# Reshaping a nanobody against a RidA family protein

The target was a RidA family protein from the Terrabacteria group of bacteria.

Target sequence: MRREVNAKEASIGSGPYSQAIKAANMLFVSGQGPLDERGAIVAGDIEAEARLTMDNIKAIVEAGGFAMDDVVKVGVYLADLADFDRFNAVYTTYFKGPYPARTCVEAGLDGIKVEIDAIACRDN

The binder was a nanobody (VHH) of 124 residues, numbered sequentially here rather than by an antibody scheme.

Starting sequence: QVQLVESGGGLVQAGGSLTLSCVASGRTDKIYAMGWFRQAPGKEREFVAAIYLVGGRTNYADSVKGRFTISRDDAKNTVYLQMNSLKPEETAVYYCAASLDWRGARRPRRYAYWGQGTQVTVSS

The predicted pose of the binder on its target:
Amino acid sequence: MRREVNAKEASIGSGPYSQAIKAANMLFVSGQGPLDERGAIVAGDIEAEARLTMDNIKAIVEAGGFAMDDVVKVGVYLADLADFDRFNAVYTTYFKGPYPARTCVEAGLDGIKVEIDAIACRDN
Amino acid sequence: QVQLVESGGGLVQAGGSLTLSCVASGRTDKIYAMGWFRQAPGKEREFVAAIYLVGGRTNYADSVKGRFTISRDDAKNTVYLQMNSLKPEETAVYYCAASLDWRGARRPRRYAYWGQGTQVTVSS
């Protein structure tokens, strides 16, 4: 029933989790960071890290057969909430509307400024 | 599935130097980062240094910056910790650890595999 989804354009994590899981009409995307296609962390300012992280989310969503407009829930984890407005300026460019449901919190990230997870869903 | 073997511990006078080695074997192609932790009697295991095998970035505890250097030899699947200007409070069992995950190089719980440890004793 459930199937693993892997986007070649996004880094595949090596821990005990899938890049994403497709089950029925839903796609569950693991937390993504600002990793390049080799899986190396590309440190930068919040805008650069947000763009790369959102690009990774988009690549995985599309590899699962969904569009970004099918994303219904997003979790955002920021190393520093002072980056909130600058993050949002990048984030909003990835959706046409309405925006997904979202939680955005400060979290103890190590070596990155942002991590993002997502759920996509398509009506039956 | 990953085995780690430390070596290079021993007795050294304050101000002296030691090089620790950690040889990884088994499914080493899945290792994202390797790190060194230490545990003095009666204390919690604490972070010393880590190296991301993807991308090559290093990370050091504040207490060792400028004195310790972590490095790797990919041909030998070996990570080294060069410890200079050693202090008596650095007496501990030093553990090598390996993580399969890009997250959290400083946290012991993010490391799936651990060596048995090597004793470092720094005399006054």
């Amino acid at each position: 029933m459930r199937r693993e989804v892997n986007a070649k354009e996004a880094s595949i994590g090596s821990g005990p989790y899938s890049q994403a899981i497709k089950a029925a009409n839903m796609l569950f995307v693991s937390g993504q960071g600002p990793l390049d296609e080799r899986g190396a962390i590309v440190a930068g300012d919040i805008e650069a890290e947000a763009r790369l992280t959102m690009d990774n989310i988009k690549a995985i969503v599309e590899a699962g057969g969904f569009a970004m407009d099918d994303v219904v829930k997003v979790g955002v984890y920021l190393a520093d909430l002072a980056d909130f407005d600058r993050f949002n300026a990048v984030y909003t460019t990835y959706f046409k509307g309405p925006y997904p449901a979202r939680t955005c919190v400060e979290a103890g990230l190590d070596g990155i400024k942002v991590e993002i997870d997502a759920i996509a869903c398509r009506d039956n | 599935q990953v085995q780690l073997v430390e070596s290079g511990g021993g007795l050294v006078q304050a101000g002296g130097s030691l090089t620790l080695s950690c040889v990884a074997s088994g499914r080493t192609d899945k290792i994202y980062a390797m790190g060194w932790f230490r545990q003095a009697p009666g204390k919690e295991r604490e972070f010393v240094a880590a190296i991301y095998l993807v991308g090559g970035r290093t990370n050091y505890a504040d207490s060792v910056k400028g004195r310790f250097t972590i490095s790797r030899d990919d041909a030998k699947n070996t990570v080294y910790l060069q410890m200079n200007s050693l202090k008596p409070e650095e007496t501990a069992v030093y553990y090598c650890a390996a993580s399969l995950d890009w997250r959290g190089a400083r946290r012991p719980r993010r490391y799936a595999y651990w060596g048995q440890g090597t004793q470092v004793t720094v005399s006054s």

The site lay mostly in target loops: Ser14 to Tyr17, Gly31 to Ala43, and Gly108 to Ile112, with Glu115 on a strand. All structures and effects on binding described here came from computational prediction, not from experiment. At each step, a script made substitutions in the best binder so far, the incumbent, and the variant was compared with it.

## Step 1: G104R

Gly104, in the binder's CDR3, only grazed target Asp110. The variant was inferior by the score and could not be placed reliably on the target. Despite the nearby negative charge, the loop may have needed glycine's small size or backbone freedom.

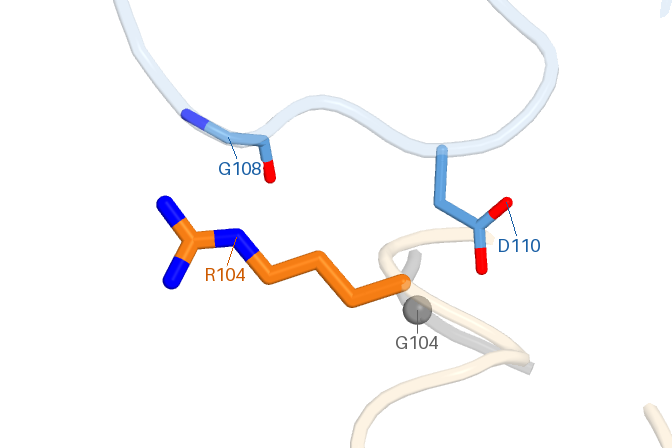
G104R near target Gly108 and Asp110, with the old side chain gray, the new one orange and target residues blue. The close-ups each come from a single predicted structure, whose polar contacts are dashed; the text goes by what most predictions agree on, which may be fewer bonds.

## Step 2: G55I+R57S+D101V+W102F

In CDR2, Gly55 brushed target Ala40 and Arg57 rested against target Ile41. In CDR3, Asp101 and Trp102 both hydrogen-bonded to target Tyr17, and Trp102 also lay against target Gln32, Gly33, Leu35, Ile112 and Glu115.

Computed binding went down sharply, leaving no dependable model of the complex. Shrinking the well-connected tryptophan was a plausible cause, though four simultaneous substitutions prevented assigning blame.

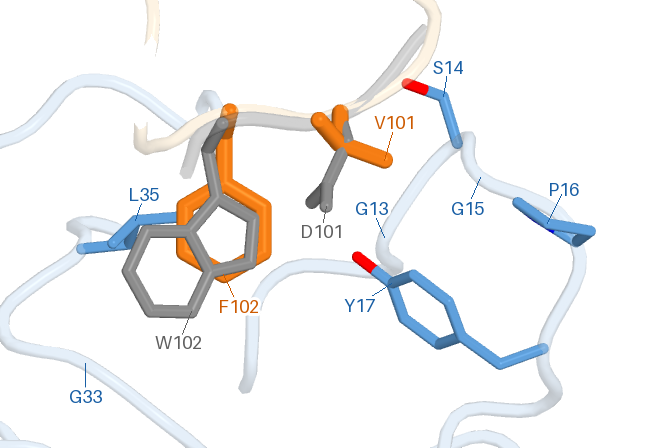
W102F and D101V, overlaid on the earlier pose, near target Ser14, Tyr17, Gly33 and Leu35.

## Step 3: Y52K

Tyr52 in CDR2 leaned against target Ile41. Lysine was predicted to be severely damaging, and the binder's position became uncertain. A flexible, charged chain was probably a poor replacement for a ring beside this hydrophobic residue.

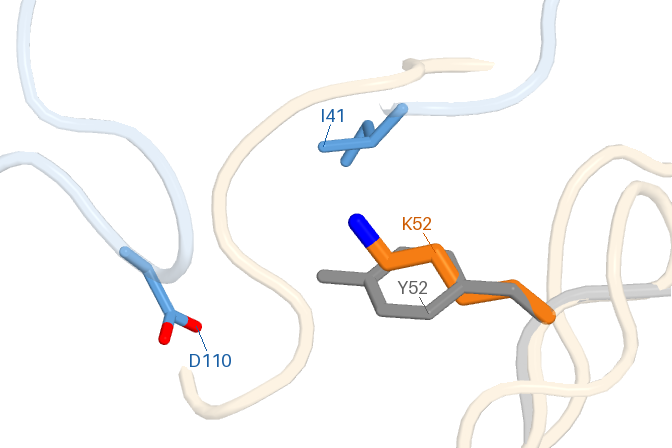
Y52K, overlaid on the earlier pose, near target Ile41 and Asp110.

## Step 4: A105N

Ala105 in CDR3 hydrogen-bonded to target Asp110 through its own backbone. Asparagine was predicted to be harmless but no better, so it was not kept. The backbone bond persisted, presumably because it did not require alanine's side chain, and binder Arg57 gained a hydrogen bond to the backbone of target Gly111.

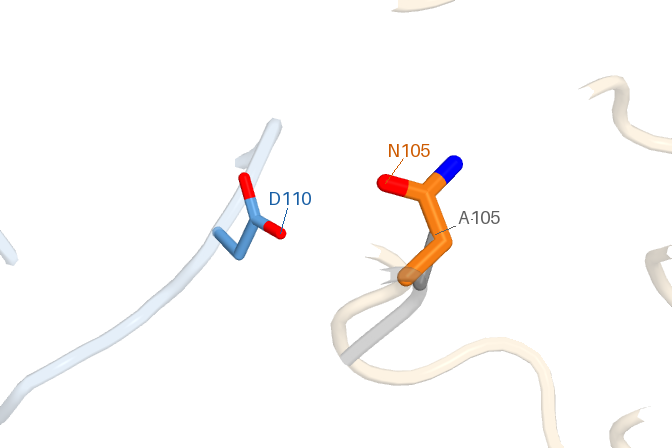
A105N beside target Asp110.

## Step 5: Y52F+N59R

Tyr52 contacted target Ile41, while Asn59, also in CDR2, just reached target Asp110. The pair came out level in the prediction, and the incumbent stayed. Phe52 preserved the contact, suggesting that the tyrosine hydroxyl was dispensable. Arg59 formed a salt bridge with Asp110 without evident benefit, perhaps because pairing charges costs them their surrounding water.

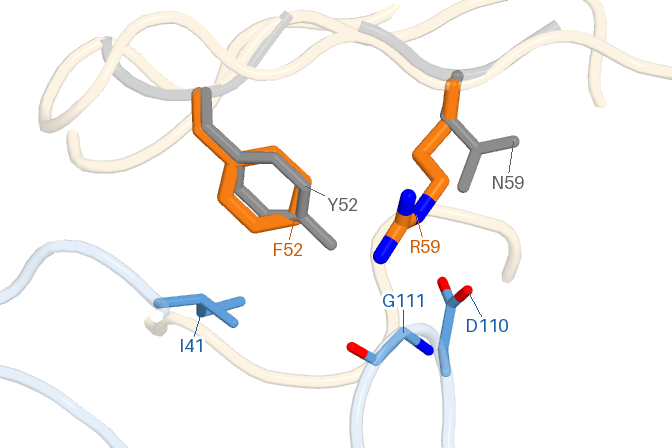
Y52F and N59R near target Ile41, Asp110 and Gly111.

## Step 6: V54T+G55Y+R57Y+A105Y

Val54 in CDR2 covered target Gly39 and Ala40, with Gly55 grazing Ala40. Arg57 met target Ile41, and Ala105's backbone bonded to target Asp110. This variant came out far behind in the prediction, with no trustworthy placement. Three new tyrosines may have crowded the interface.

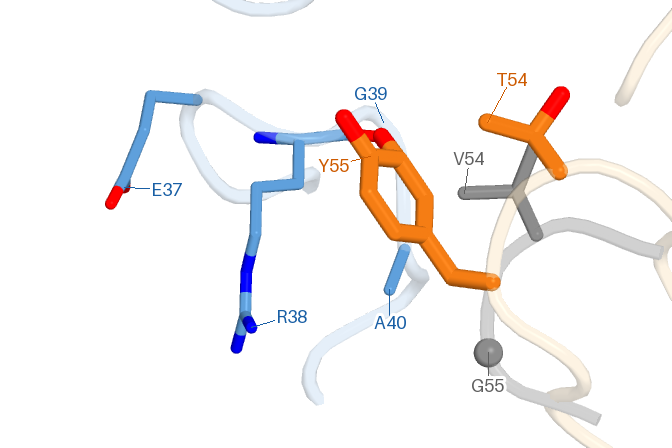
G55Y and V54T near target Glu37, Arg38, Gly39 and Ala40.

## Step 7: W102L+G104N+R106H+R107Q

All four positions lay in CDR3. Trp102 made its broad contact around target Leu35 and Ile112, and Gly104 skimmed target Asp110. Arg106 lay against Asp110 and bonded to it through its backbone, while Arg107 hydrogen-bonded to the backbone of target Gly108.

The combination was predicted to be very harmful, and no reliable complex emerged. It removed the large ring, the glycine and two positive charges, any of which could have mattered.

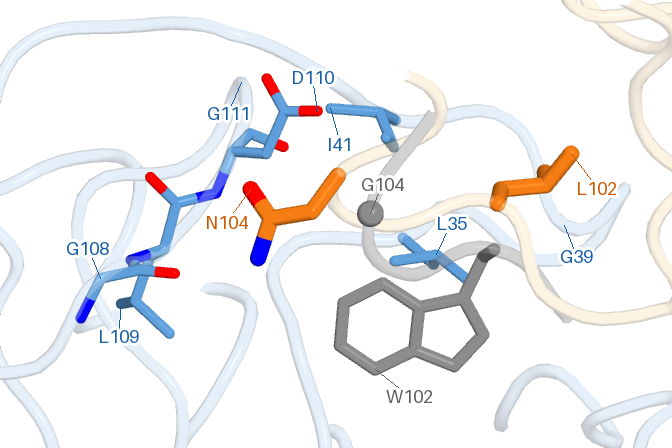
W102L and G104N, overlaid on the earlier pose, near target Leu35, Ile41 and Asp110.

## Step 8: Y32R+R103L

Tyr32 in CDR1 rested on target Gly39 and hydrogen-bonded to its backbone. Arg103 in CDR3 formed a salt bridge with target Glu115 and hydrogen bonds to target Tyr17 and the Gly31 backbone.

The variant was far inferior by the score, its position unresolved. Leucine could supply none of Arg103's polar interactions, a likely explanation, although Y32R may have contributed.

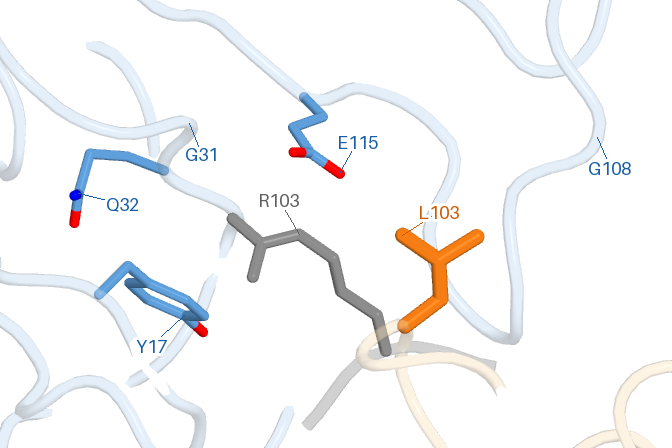
R103L near target Tyr17, Gly31, Gln32 and Glu115.

## Step 9: L100F+D101L

Leu100 in CDR3 used its backbone to hydrogen-bond to target Ser14, and Asp101 bonded to target Tyr17. Computed binding went down steeply, and the model found no convincing arrangement. Replacing aspartate with a nonpolar side chain may have upset the Tyr17 contact or the loop's shape.

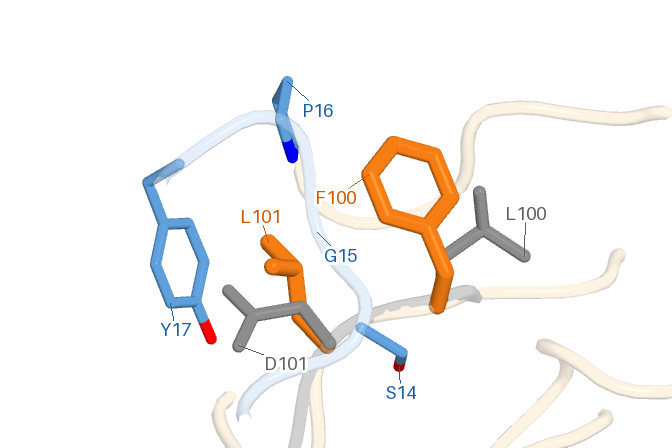
L100F and D101L, overlaid on the earlier pose, near target Ser14, Gly15, Pro16 and Tyr17.

## Step 10: Y52H+V54I+A105N+R110M

Tyr52 touched target Ile41, Val54 covered target Gly39 and Ala40, and Ala105 made its backbone bond to target Asp110. The binder's Arg110, in CDR3, had no lasting target contact. Together these substitutions were predicted to be advantageous, and the variant became the incumbent.

Ile54 extended its contact to target Arg38, His52 only brushed Ile41, Asn105 kept the backbone bond, and Met110 remained out of contact. Binder Lys30 gained a backbone hydrogen bond to target Ser14, and Arg57 bonded to the target Gly111 backbone. Isoleucine's extra reach may have helped, but no substitution could be credited individually; A105N alone had been neutral.

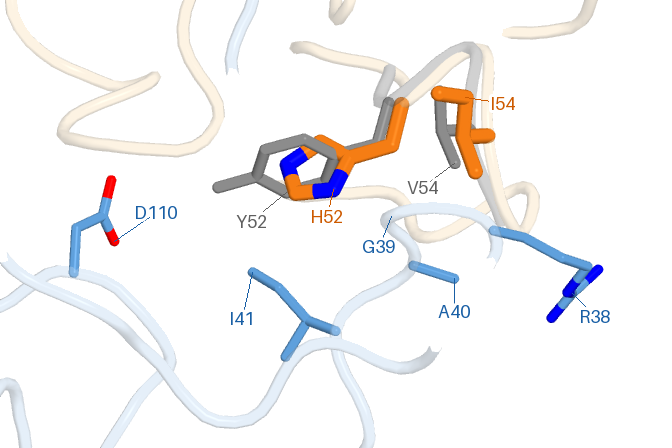
V54I and Y52H near target Arg38, Gly39, Ala40 and Ile41.

## Step 11: Y32V+R106H

Tyr32 still engaged target Gly39, and Arg106 now had a salt bridge among its contacts with target Asp110. The pair came out behind in the prediction and was dropped.

Val32 made no lasting contact. His106 kept the backbone bond and offered a side-chain hydrogen bond in place of the salt bridge, while binder Leu100 lost a bond to target Ser14. These losses may have added up, but their shares were unclear.

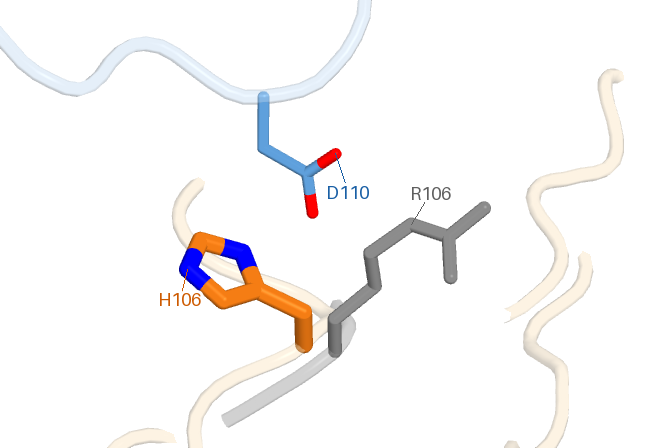
R106H beside target Asp110.

## Step 12: P108E

The binder's Pro108, in CDR3, made no persistent contact with the target. Computed binding went up, and Glu108 was carried forward.

The glutamate made no persistent contact either. However, binder Asn105 traded its backbone bond to target Asp110 for a side-chain bond and closer contact, and Arg107 settled against Asp110. Arg103 lost some contact with target Glu115 but retained the salt bridge. Removing proline's rigid ring may have let the loop adjust.

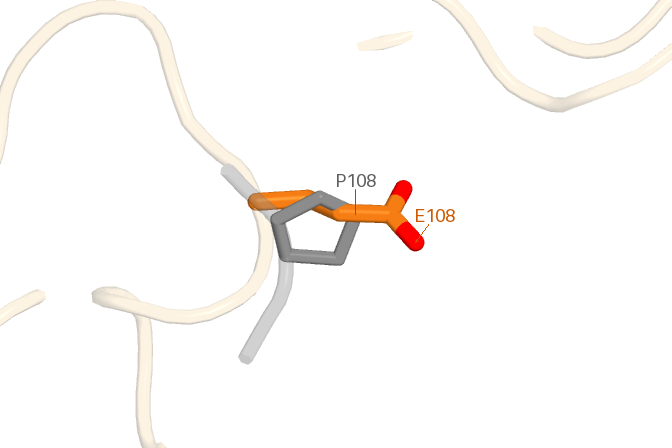
P108E, with no target residue close enough to be drawn.

## Step 13: R57Y+D101E

Arg57 lay against target Ile41 and Gly111 and bonded to the Gly111 backbone. Asp101 by now only grazed target Ser14 and Tyr17. The changes were predicted to be strongly damaging.

Tyr57 kept both surface contacts but lost the hydrogen bond, and Glu101 pressed against Tyr17. Binder Trp102 lost contact with target Gln32 and Glu115. At target Asp110, binder Asn59 gained a bond and Asn105 reverted to its backbone bond. The lost Gly111 bond or a nudge to CDR3 from the longer glutamate could have been responsible.

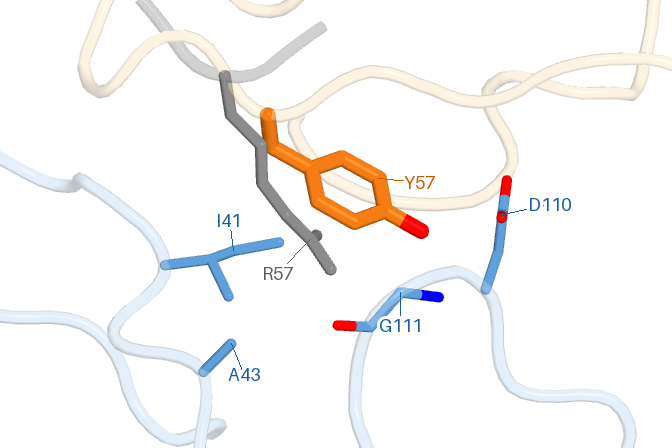
R57Y near target Ile41, Ala43, Asp110 and Gly111.

## Step 14: L100F

Leu100 hydrogen-bonded to target Ser14 through its backbone. Phenylalanine was predicted to be tolerated, without advantage, and was not retained. Phe100 only skimmed Ser14, while binder Asn105 gained a bond to the target Asp110 backbone. This pointed toward D101L as the problem in step 9, although the incumbent had since changed.

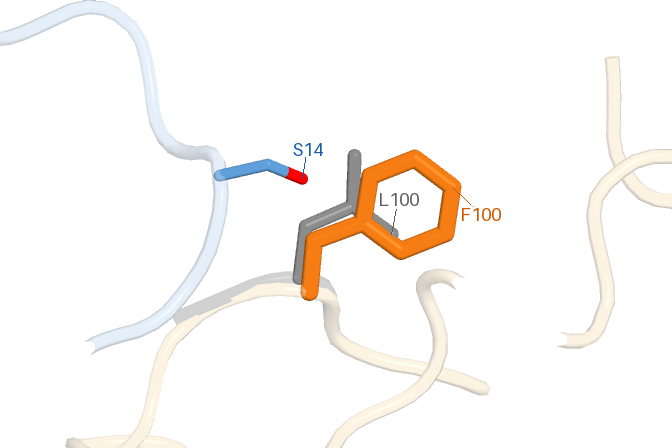
L100F beside target Ser14.

## Step 15: R57T+R103I

Arg57 bridged target Ile41 and Gly111, while Arg103 held target Tyr17, Gly31 and Glu115. By the score, the variant was greatly inferior, and it could not be positioned with confidence. Both replacements were short and uncharged, probably unable to reproduce arginine's long-reaching hydrogen bonds.

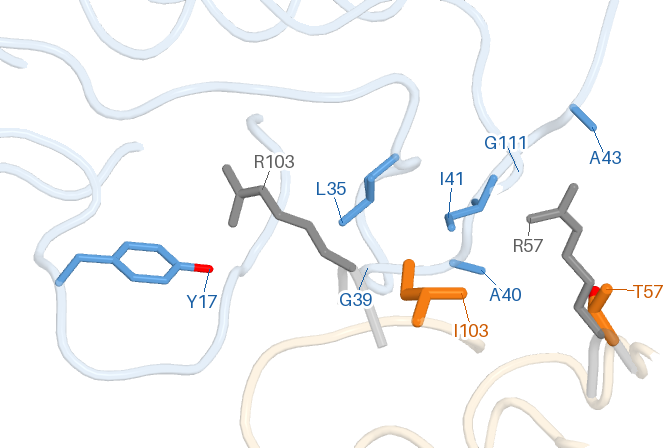
R103I and R57T, overlaid on the earlier pose, near target Tyr17, Leu35, Ile41 and Gly111.

## Step 16: N105D+R107E

Asn105 and Arg107 both lay against target Asp110, with Asn105 hydrogen-bonding to it and Arg107 to the target Gly108 backbone. The prediction put this pair far behind, without a credible binding geometry. Two new carboxylates beside Asp110 would likely have repelled it.

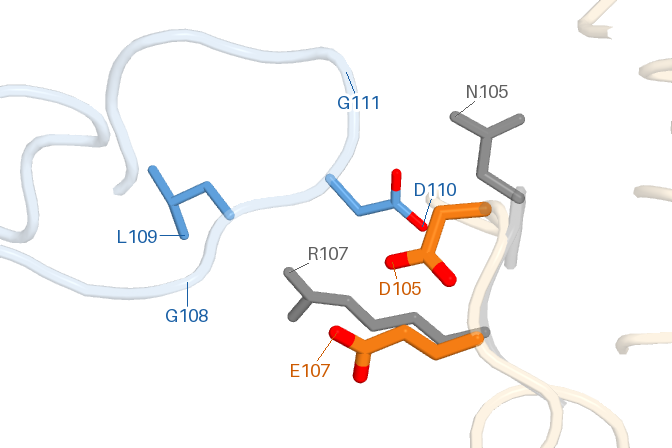
R107E and N105D, overlaid on the earlier pose, near target Gly108, Leu109, Asp110 and Gly111.

## Step 17: Y32A+R106T

Tyr32 lay on target Gly39 and bonded to its backbone; Arg106 contacted target Asp110, with a backbone hydrogen bond. The pair was predicted to be helpful and entered the incumbent.

Ala32 gave up Gly39 and just brushed target Ser14. Thr106 kept the backbone bond and added a side-chain bond to Asp110. Binder Trp102 gained contact with target Ile41 while losing Glu115, and Asn105 bonded to the Asp110 backbone. A compact hydroxyl may have suited Asp110, but step 11 made similar trades, so the contacts did not fully explain the difference.

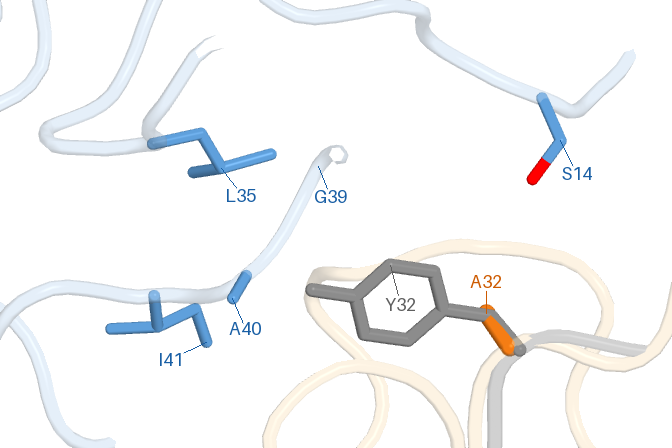
Y32A near target Ser14, Leu35, Gly39, Ala40 and Ile41.

## Step 18: R57W+L100V+D101N+T106V

Arg57 engaged target Ile41 and Gly111, Leu100 bonded to target Ser14, Asp101 grazed Ser14 and target Tyr17, and Thr106 bonded to target Asp110. Computed binding went down drastically, and the placement became unreliable. Losing arginine's reach and threonine's hydroxyl may both have hurt, though neither was isolated.

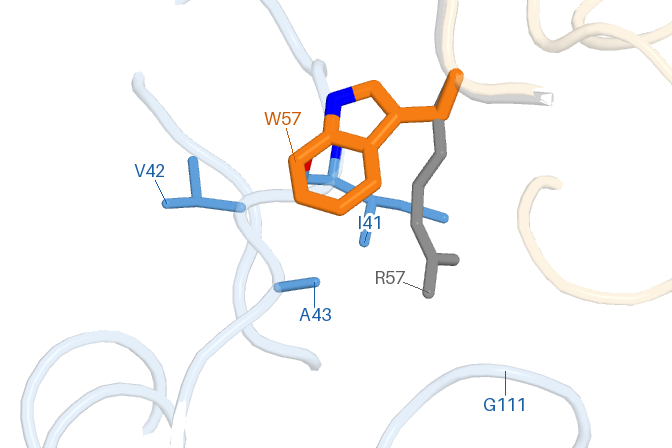
R57W, overlaid on the earlier pose, near target Ile41, Val42, Ala43 and Gly111.

## The overall best design

The step 17 variant was the best, carrying Y32A+Y52H+V54I+A105N+R106T+P108E+R110M. It was far superior to the start by the score, and its interface was predicted with confidence.

Final sequence: QVQLVESGGGLVQAGGSLTLSCVASGRTDKIAAMGWFRQAPGKEREFVAAIHLIGGRTNYADSVKGRFTISRDDAKNTVYLQMNSLKPEETAVYYCAASLDWRGNTRERMYAYWGQGTQVTVSS

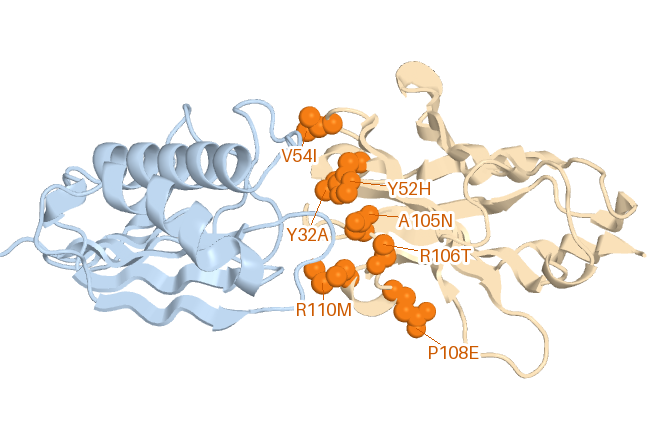
The final complex, with the target pale blue, the binder pale orange and side chains that differ from the start as orange spheres.

## What the target wanted from a binder

The predictions favored an interface built around CDR3. Binder Trp102 supplied a large ring against target Gly33, Leu35, Ile41 and Ile112, and Arg103 a long, positive side chain for target Glu115, Tyr17 and Gly31. Around target Asp110, they favored neutral hydrogen-bond donors at binder positions 105 and 106, with Arg107 alongside and a glutamate replacing proline at 108. Position 100 accepted leucine or phenylalanine beside target Ser14.

In CDR2, they favored a ring at 52 against target Ile41, a hydrophobic side chain at 54 over target Arg38 to Ala40, and Arg57 spanning target Ile41 and Gly111. CDR1 did not need a tyrosine at 32, at least alongside Thr106.

The predictions argued against lysine at 52, arginine at 104, and acids at 105 and 107 together. Every variant that replaced binder Arg57, Asp101, Trp102 or Arg103 also came out far behind, so keeping them was the favored course, although none of the four was ever changed alone.